# Side-chain choices in a minibinder for SecB

The target is the preprotein translocase subunit SecB from Vagococcus lutrae.

Target sequence: MANINFKNYFFDELTYKFNINFNSENSKELDVSHSFASTVEIFEKEAFVRLIVELGDVENVNCPFSAKVSLVGLFEYTHDSSETKDKLLVKELLSNNSIAILYPYIRNIVSDLTLQANQFPAYILPVINVVQMMKDQNSIEVIDHTN

Starting minibinder sequence: SRLHEMFDEVEFDVEEDENGNLTYLLYVRFPNPDDPSEDVEADFSIDADGDISLELNAFVPPDKVMAALEFLRAAQ

Modelled complex:
Amino acid sequence: MANINFKNYFFDELTYKFNINFNSENSKELDVSHSFASTVEIFEKEAFVRLIVELGDVENVNCPFSAKVSLVGLFEYTHDSSETKDKLLVKELLSNNSIAILYPYIRNIVSDLTLQANQFPAYILPVINVVQMMKDQNSIEVIDHTN
Amino acid sequence: SRLHEMFDEVEFDVEEDENGNLTYLLYVRFPNPDDPSEDVEADFSIDADGDISLELNAFVPPDKVMAALEFLRAAQ
């Protein structure tokens, strides 16, 4: 048996920049790309999971803004034994399911951040399997400080 | 999402401590994708402080984790 416990979070970067190259006459065709990356730092009994989203491209005239959000989740973890299976399971939880736990928080802050600019309707990140997408793109880095 | 389409067994419960603090619990069970002769069992909880716990015997696919937590958050 393995356990992870999400205790707290904080944002260490919240940035929004209006795209001066945006062509407001074509606002019906908004094009805001998104990309995700994660860094997982594992310590004794605890871990920090960072989830970063980057939005938009200021060189794109159909993109109204660019933004970056960095979310850090604080996790505690346990396993029943020193068995290699349970230790590997914890590491997989902290590099996979932890991101699934954090994703709703980053969706919320992206909505709030873009809404505060008061230029366009809030940008809503899609409901997607972001973890599988990030694994396929190798955008999850794990740093294990216990070895 | 509809949990019964994702899991073979789903059990929801709410526990109250001596001070009236509520913990929302969800147990799920489904066949292990990596070994179909074995079941994955997972317990999800959200306590009164907002702490989220996931306890399991094998890996749970991320889409199932997201669906389980969406259910628990909505039940609060």

All structures and binding outcomes described here are computational estimates, and none has been measured.

## The pairing strand

The first variant carries Ile52Leu, in the binder's fourth strand. Ile52 forms a backbone hydrogen bond with target Phe6 and rests against target Phe6 and Ile101. When the replacement is modeled, the complex is destabilized, so the starting sequence remains the best design so far.

Leucine keeps the same partners, while binder Arg73 shifts from target Pro104 to Tyr105. These contacts do not clearly explain the loss. One possibility is that isoleucine, which branches at its beta carbon, suits the strand better.

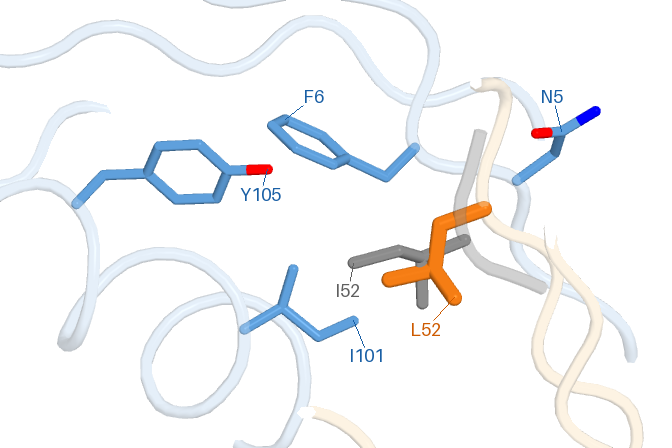
Ile52Leu beside target Phe6, Ile101 and Tyr105, with the old side chain in gray, the new one in orange and target residues in blue. Dashes in these pictures mark polar contacts in a single prediction; a bond that most other predictions lack is treated as absent in the text.

Ser53Thr adds a methyl group to the next strand residue, a serine that hydrogen-bonds to target Asn3. The replacement is predicted to leave affinity about the same and is not kept. Threonine bonds to target Asn5 instead, as does the backbone of binder Ile52. Exchanging one polar partner for another appears to be an even trade.

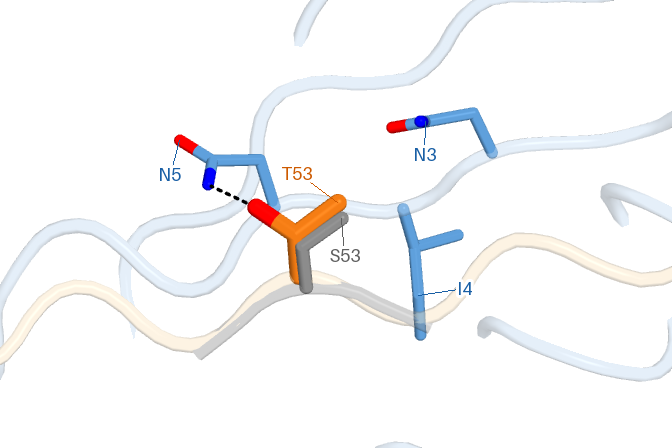
Ser53Thr with target Asn3, Ile4 and Asn5.

## The loop and helix beyond the strand

Asn57Gln lengthens a binder loop residue that only grazes target Met1, Lys85 and Leu89. This variant's predicted affinity sinks below that of the best design so far, and Asn57 stays. Glutamine lies against target Met1, and binder Arg73 gains a hydrogen bond to target Tyr105. Since contacts are added, the cost may lie in the loop's shape: asparagine adopts turn conformations that most residues find less comfortable.

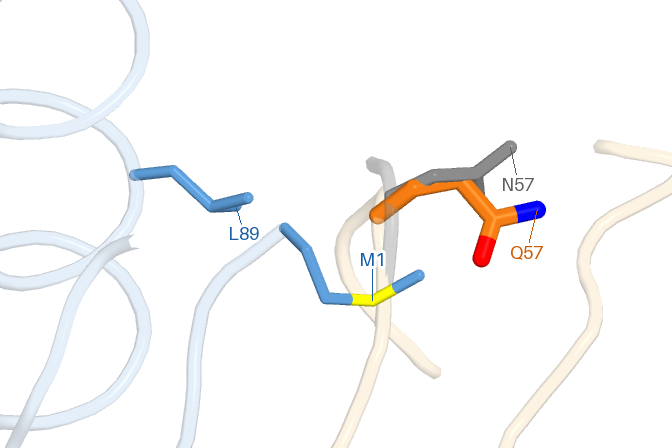
Asn57Gln near target Met1 and Leu89.

Pro62Ile alters the binder's second helix, where proline sits against target Asn96 and Val131. Set against the best design so far, the variant is computed to bind less well and is dropped. Isoleucine keeps target Val131 and exchanges Asn96 for Ala100. That exchange may offer too little to pay for a beta-branched side chain in a helix.

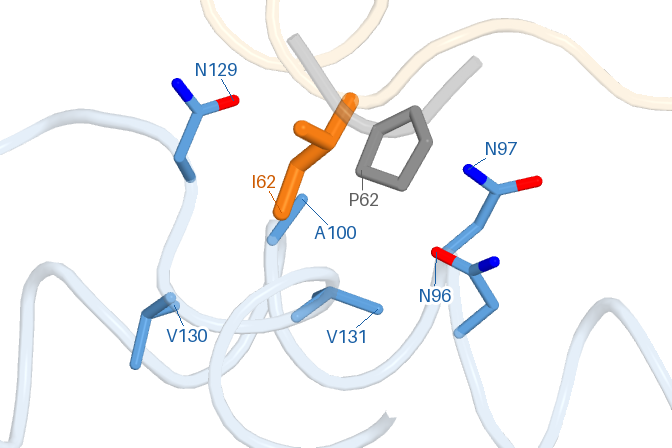
Pro62Ile among target Asn96, Ala100 and Val131.

Back in the loop, Asn57Leu puts a hydrophobic side chain in place of the asparagine that skims target Met1, Lys85 and Leu89. The predicted outcome is a large loss of binding, so asparagine is retained.

Leucine settles on target Met1, but binder Ile52 loses contact with target Ile101, and binder Arg73 with target Pro104. Both replacements at position 57 gain Met1 and still do worse, which suggests that asparagine matters mainly for the binder's own geometry.

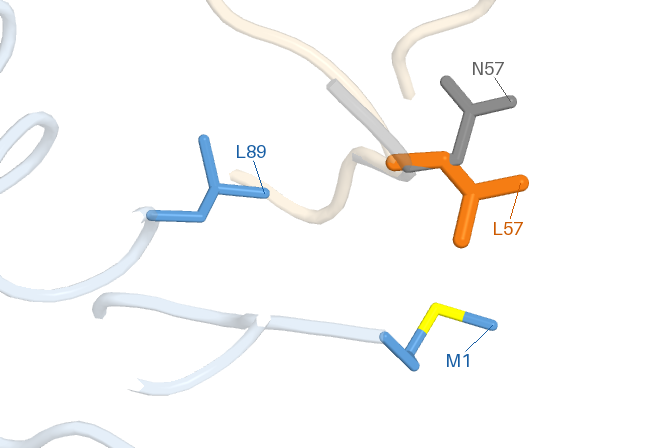
Asn57Leu beside target Met1 and Leu89.

## The strand along the target's N-terminus

Leu54Ser shrinks a binder strand residue that pairs with the backbone of target Ile4 and leans on target Asn97. In the model, the complex is strongly destabilized, and the variant is discarded. No reliable binding arrangement emerges, so its contacts cannot be interpreted. Leucine probably supplies nonpolar bulk between the target's strand and helix, which a small polar serine cannot.

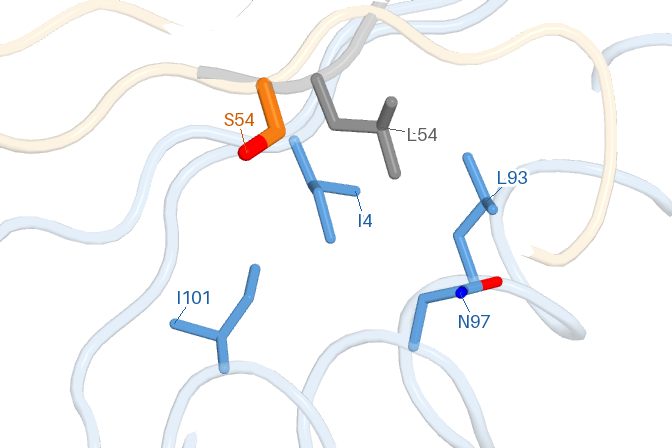
Leu54Ser with target Ile4, Leu93, Asn97 and Ile101.

Ile52Ala cuts the binder side chain that touches target Phe6 and Ile101 down to a methyl group. The replacement is predicted to compromise affinity severely, and Ile52 stays. Alanine preserves the backbone bond and the contact with target Phe6 but no longer reaches Ile101. Strand pairing alone therefore seems insufficient here, and the side chain probably has to bridge to the target's helix as well.

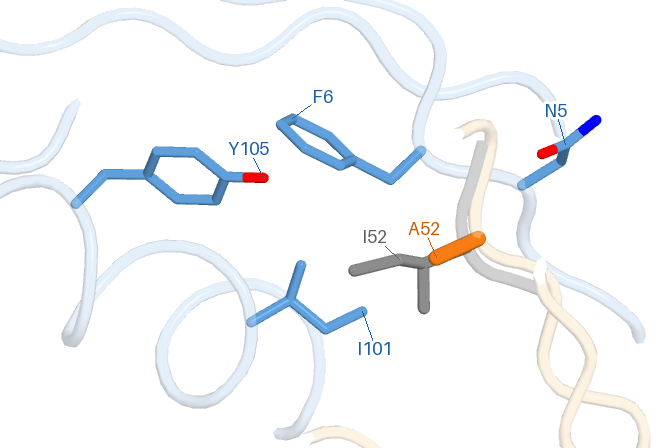
Ile52Ala facing target Phe6, Ile101 and Tyr105.

Glu55Gln removes the charge from a binder strand residue lying against target Met1 and Asn3. The variant's predicted affinity stays about level with the best design so far, which keeps its glutamate. Glutamine has a similar shape and touches the same residues, so the charge seems to matter little in this setting.

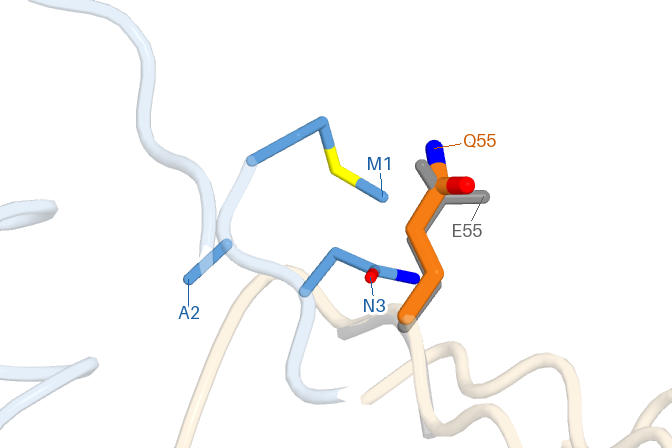
Glu55Gln alongside target Met1, Ala2 and Asn3.

Leu54Lys places a long, positively charged side chain where the binder's leucine pairs with target Ile4 and contacts Asn97. Compared with the best design so far, its modeled binding is far inferior, and it is set aside. As with serine, the binder cannot be placed on the target with any certainty. Length apparently cannot substitute for nonpolar character, perhaps because a charge is costly to shield from water.

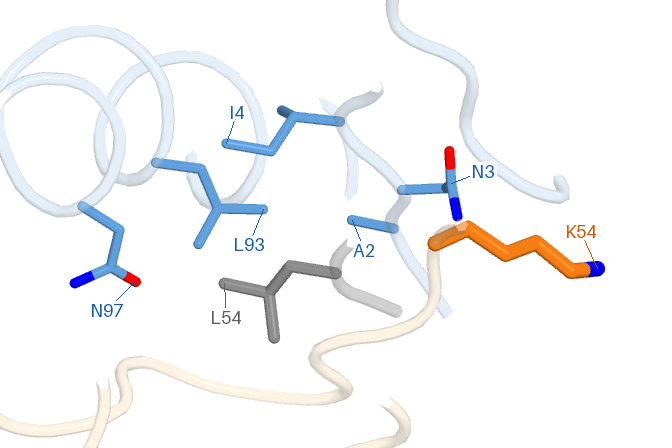
Leu54Lys, laid onto the earlier design's pose, near target Ile4, Leu93 and Asn97.

## The surface around target Asn96 and Val131

Phe59Gln replaces an aromatic residue in the binder's loop that rests on target Glu92 and Asn96. The computed outcome is a gain in binding, and this variant becomes the best design so far.

Glutamine stays against target Asn96 and adds a hydrogen bond to it, although binder Arg73 loses contact with target Pro104. An amide plausibly suits this polar patch better than a ring with no polar group.

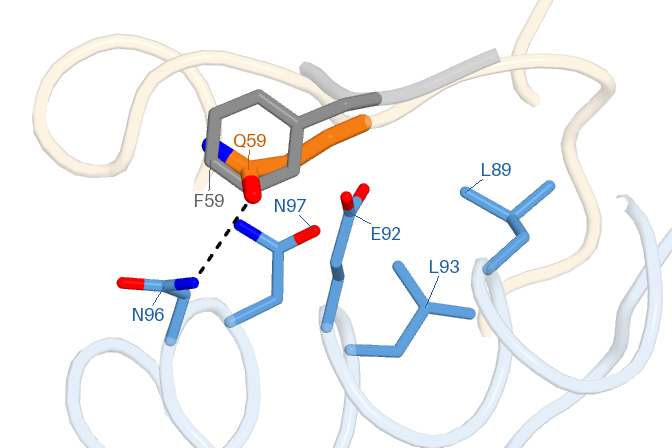
Phe59Gln with target Glu92, Asn96 and Asn97.

With Gln59 in place, the next variant adds Pro62Phe. In this background the binder's proline rests only on target Val131. When the replacement is modeled, the complex is stabilized, so Phe62 is carried forward with Gln59.

The ring spreads across target Ile99, Ala100, Asn129, Val130 and Val131. Binder Met66 also meets target Pro104, and Gln59 moves from target Asn96 to a hydrogen bond with Glu92. The gain likely comes from covering a largely nonpolar patch between the target's helix and loop. Isoleucine, tried in the starting background, reaches less of that patch, so size and shape appear to matter as well as hydrophobicity.

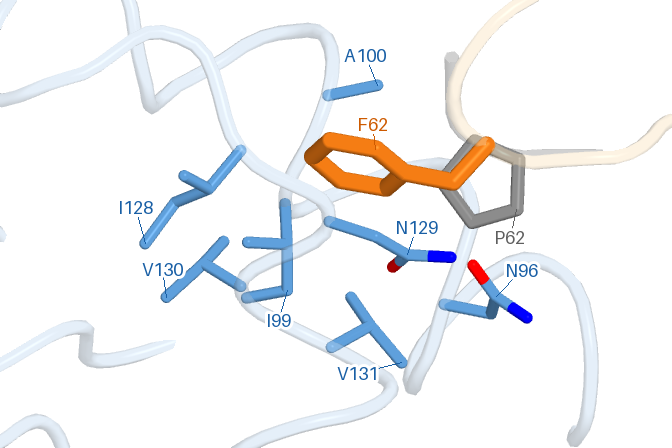
Pro62Phe among target Ile99, Ala100, Asn129, Val130 and Val131.

Gln59Asn shortens the binder side chain that now touches and hydrogen-bonds to target Glu92. The replacement is expected to spare affinity without improving it, and Gln59 stays. Asparagine still touches target Glu92 but gives up the hydrogen bond, which suggests that this particular bond contributes little.

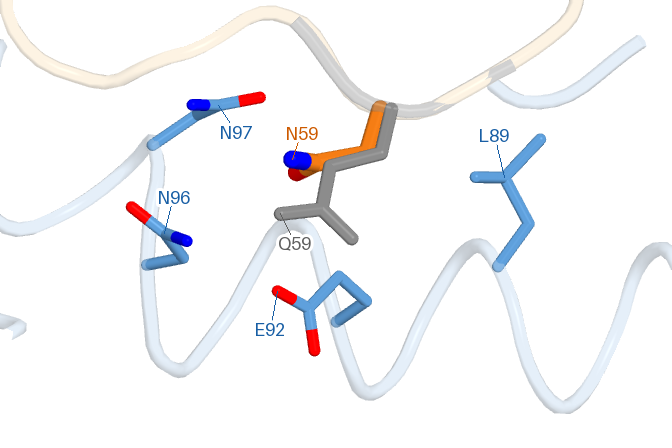
Gln59Asn near target Glu92 and Asn96.

Gln59Tyr exchanges the same glutamine, with its bond to target Glu92, for a ring bearing a hydroxyl. This variant's computed affinity stays roughly level with the best design so far, and it is not adopted. Tyrosine contacts target Glu92 and Asn96 and hydrogen-bonds to the latter, while binder Met66 leaves target Pro104. Glutamine, asparagine and tyrosine fare alike, so a polar group may count for more than size at this position.

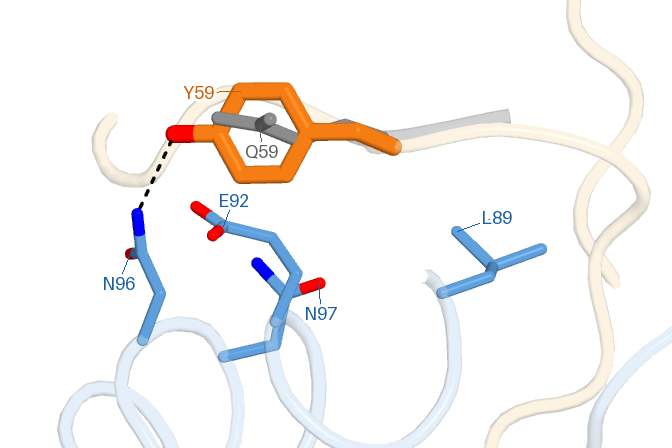
Gln59Tyr beside target Leu89, Glu92 and Asn96.

## The helical face from target Leu89 to Ile101

Leu56Ala trims a binder strand residue that pairs with the backbone of target Ala2 and presses against target Leu89 and Leu93. Set against the best design so far, the variant shows superior predicted binding, and Ala56 joins Gln59 and Phe62.

Alanine keeps only the backbone bond. Binder Gln59 lets go of target Glu92, binder Arg73 loses its bond to the backbone of target Ile101, and binder Glu55 comes close to the like-charged target Asp80. These changes do not account for the gain. A smaller side chain might let the strand settle with less strain, but that is conjecture.

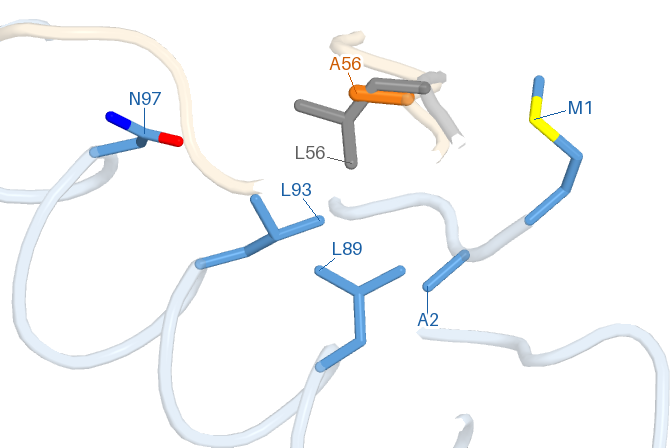
Leu56Ala with target Ala2, Leu89 and Leu93.

Ile52Val takes one carbon from the binder residue spanning target Phe6 and Ile101. The predicted outcome is no real change in binding, so isoleucine remains. Valine preserves both contacts and the backbone bond. Together with the leucine and alanine variants, this points to a preference for a beta-branched side chain large enough to reach target Ile101.

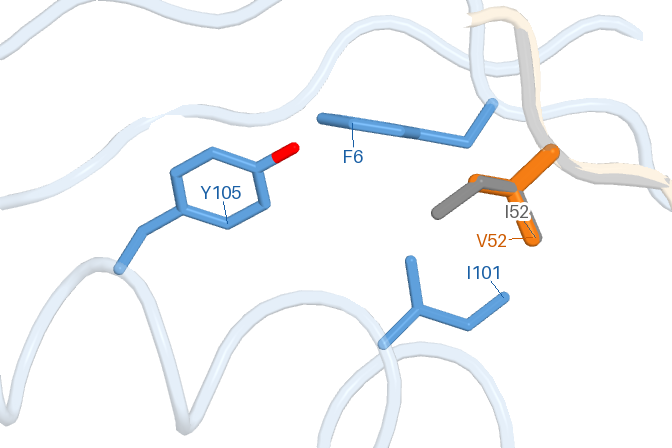
Ile52Val against target Phe6, Ile101 and Tyr105.

Val65Ser puts a hydroxyl into the binder's second helix, where valine touches target Asn97 and Ala100. The modeled complex is essentially unaffected, and Val65 is retained. Serine hydrogen-bonds to target Asn97, binder Leu69 picks up target Ala100, and binder Arg73 regains its bond to the backbone of target Ile101. These additions may offset the lost valine packing.

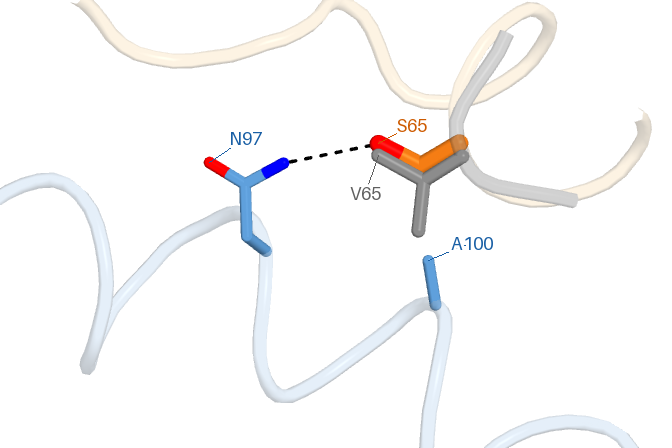
Val65Ser next to target Asn97 and Ala100.

Ala58Phe enlarges a binder loop residue that makes only glancing contact with target Leu89 and Leu93. The replacement is predicted to leave affinity much as it is and is not taken up. Phenylalanine also merely brushes those leucines, so its extra bulk probably buries little target surface.

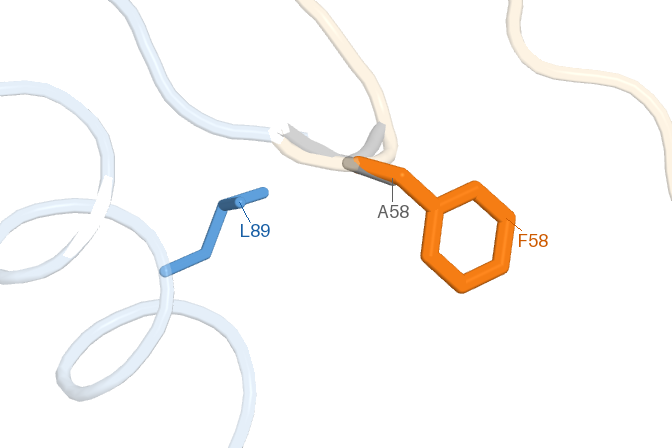
Ala58Phe near target Leu89.

Leu54Glu introduces a negative charge at the binder position that pairs with target Ile4 and lies against Asn97. The variant's predicted affinity falls far below that of the best design so far, and Leu54 stays.

Glutamate keeps both interactions and even hydrogen-bonds to target Asn97. However, the backbone of binder Val60 loses its own bond to that residue, and binder Phe62 and Met66 lose target Ile128 and Pro104, respectively. Glutamate may compete with the binder's loop for target Asn97. The simpler inference, which also covers serine and lysine, is that this site needs a nonpolar side chain.

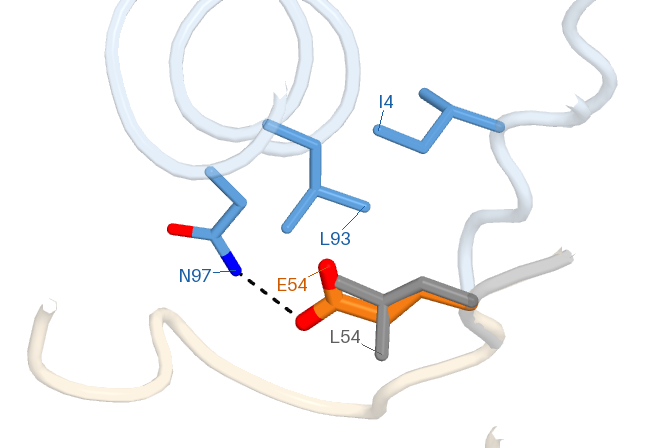
Leu54Glu with target Ile4, Leu93 and Asn97.

## The interface as a whole

The best design overall combines Leu56Ala, Phe59Gln and Pro62Phe. It is predicted to bind far better than the starting design, and its interface is modeled with confidence.

Final sequence: SRLHEMFDEVEFDVEEDENGNLTYLLYVRFPNPDDPSEDVEADFSIDADGDISLEANAQVPFDKVMAALEFLRAAQ

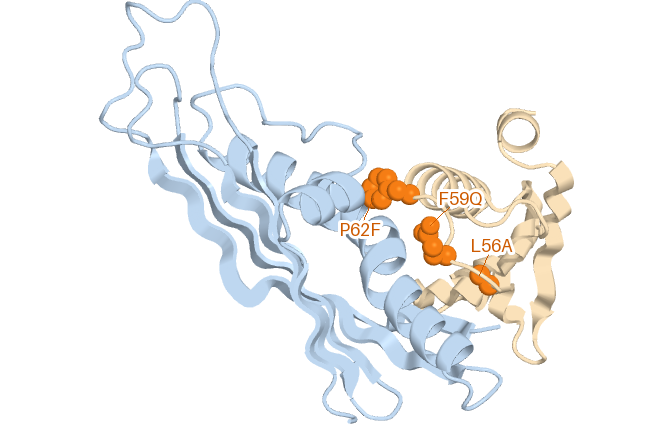
The final complex, with the target in pale blue, the binder in pale orange and the side chains from Leu56Ala, Phe59Gln and Pro62Phe as orange spheres.

The predictions favor a binder strand whose positions 52, 54 and 56 pair with the backbone of target Phe6, Ile4 and Ala2. They prefer isoleucine or valine at 52, leucine at 54, and alanine over leucine at 56. In the loop, they favor asparagine at 57 and a side chain with a polar group at 59. In the helix, they favor phenylalanine at 62, covering the patch around target Ile99, Ala100 and Val131.

Other modeled contacts come from positions that are never varied. Binder Asp51 forms a salt bridge with target Lys7, the backbone of binder Val60 bonds to target Asn97, and binder Met66 and Leu69 lie along the target's helix. Binder positions 53, 55, 58 and 65 each tolerate the one replacement tried, without a predicted gain.

The predictions argue most strongly against a polar or charged residue at 54, alanine at 52 and leucine at 57. They also disfavor leucine at 52, glutamine at 57 and isoleucine at 62.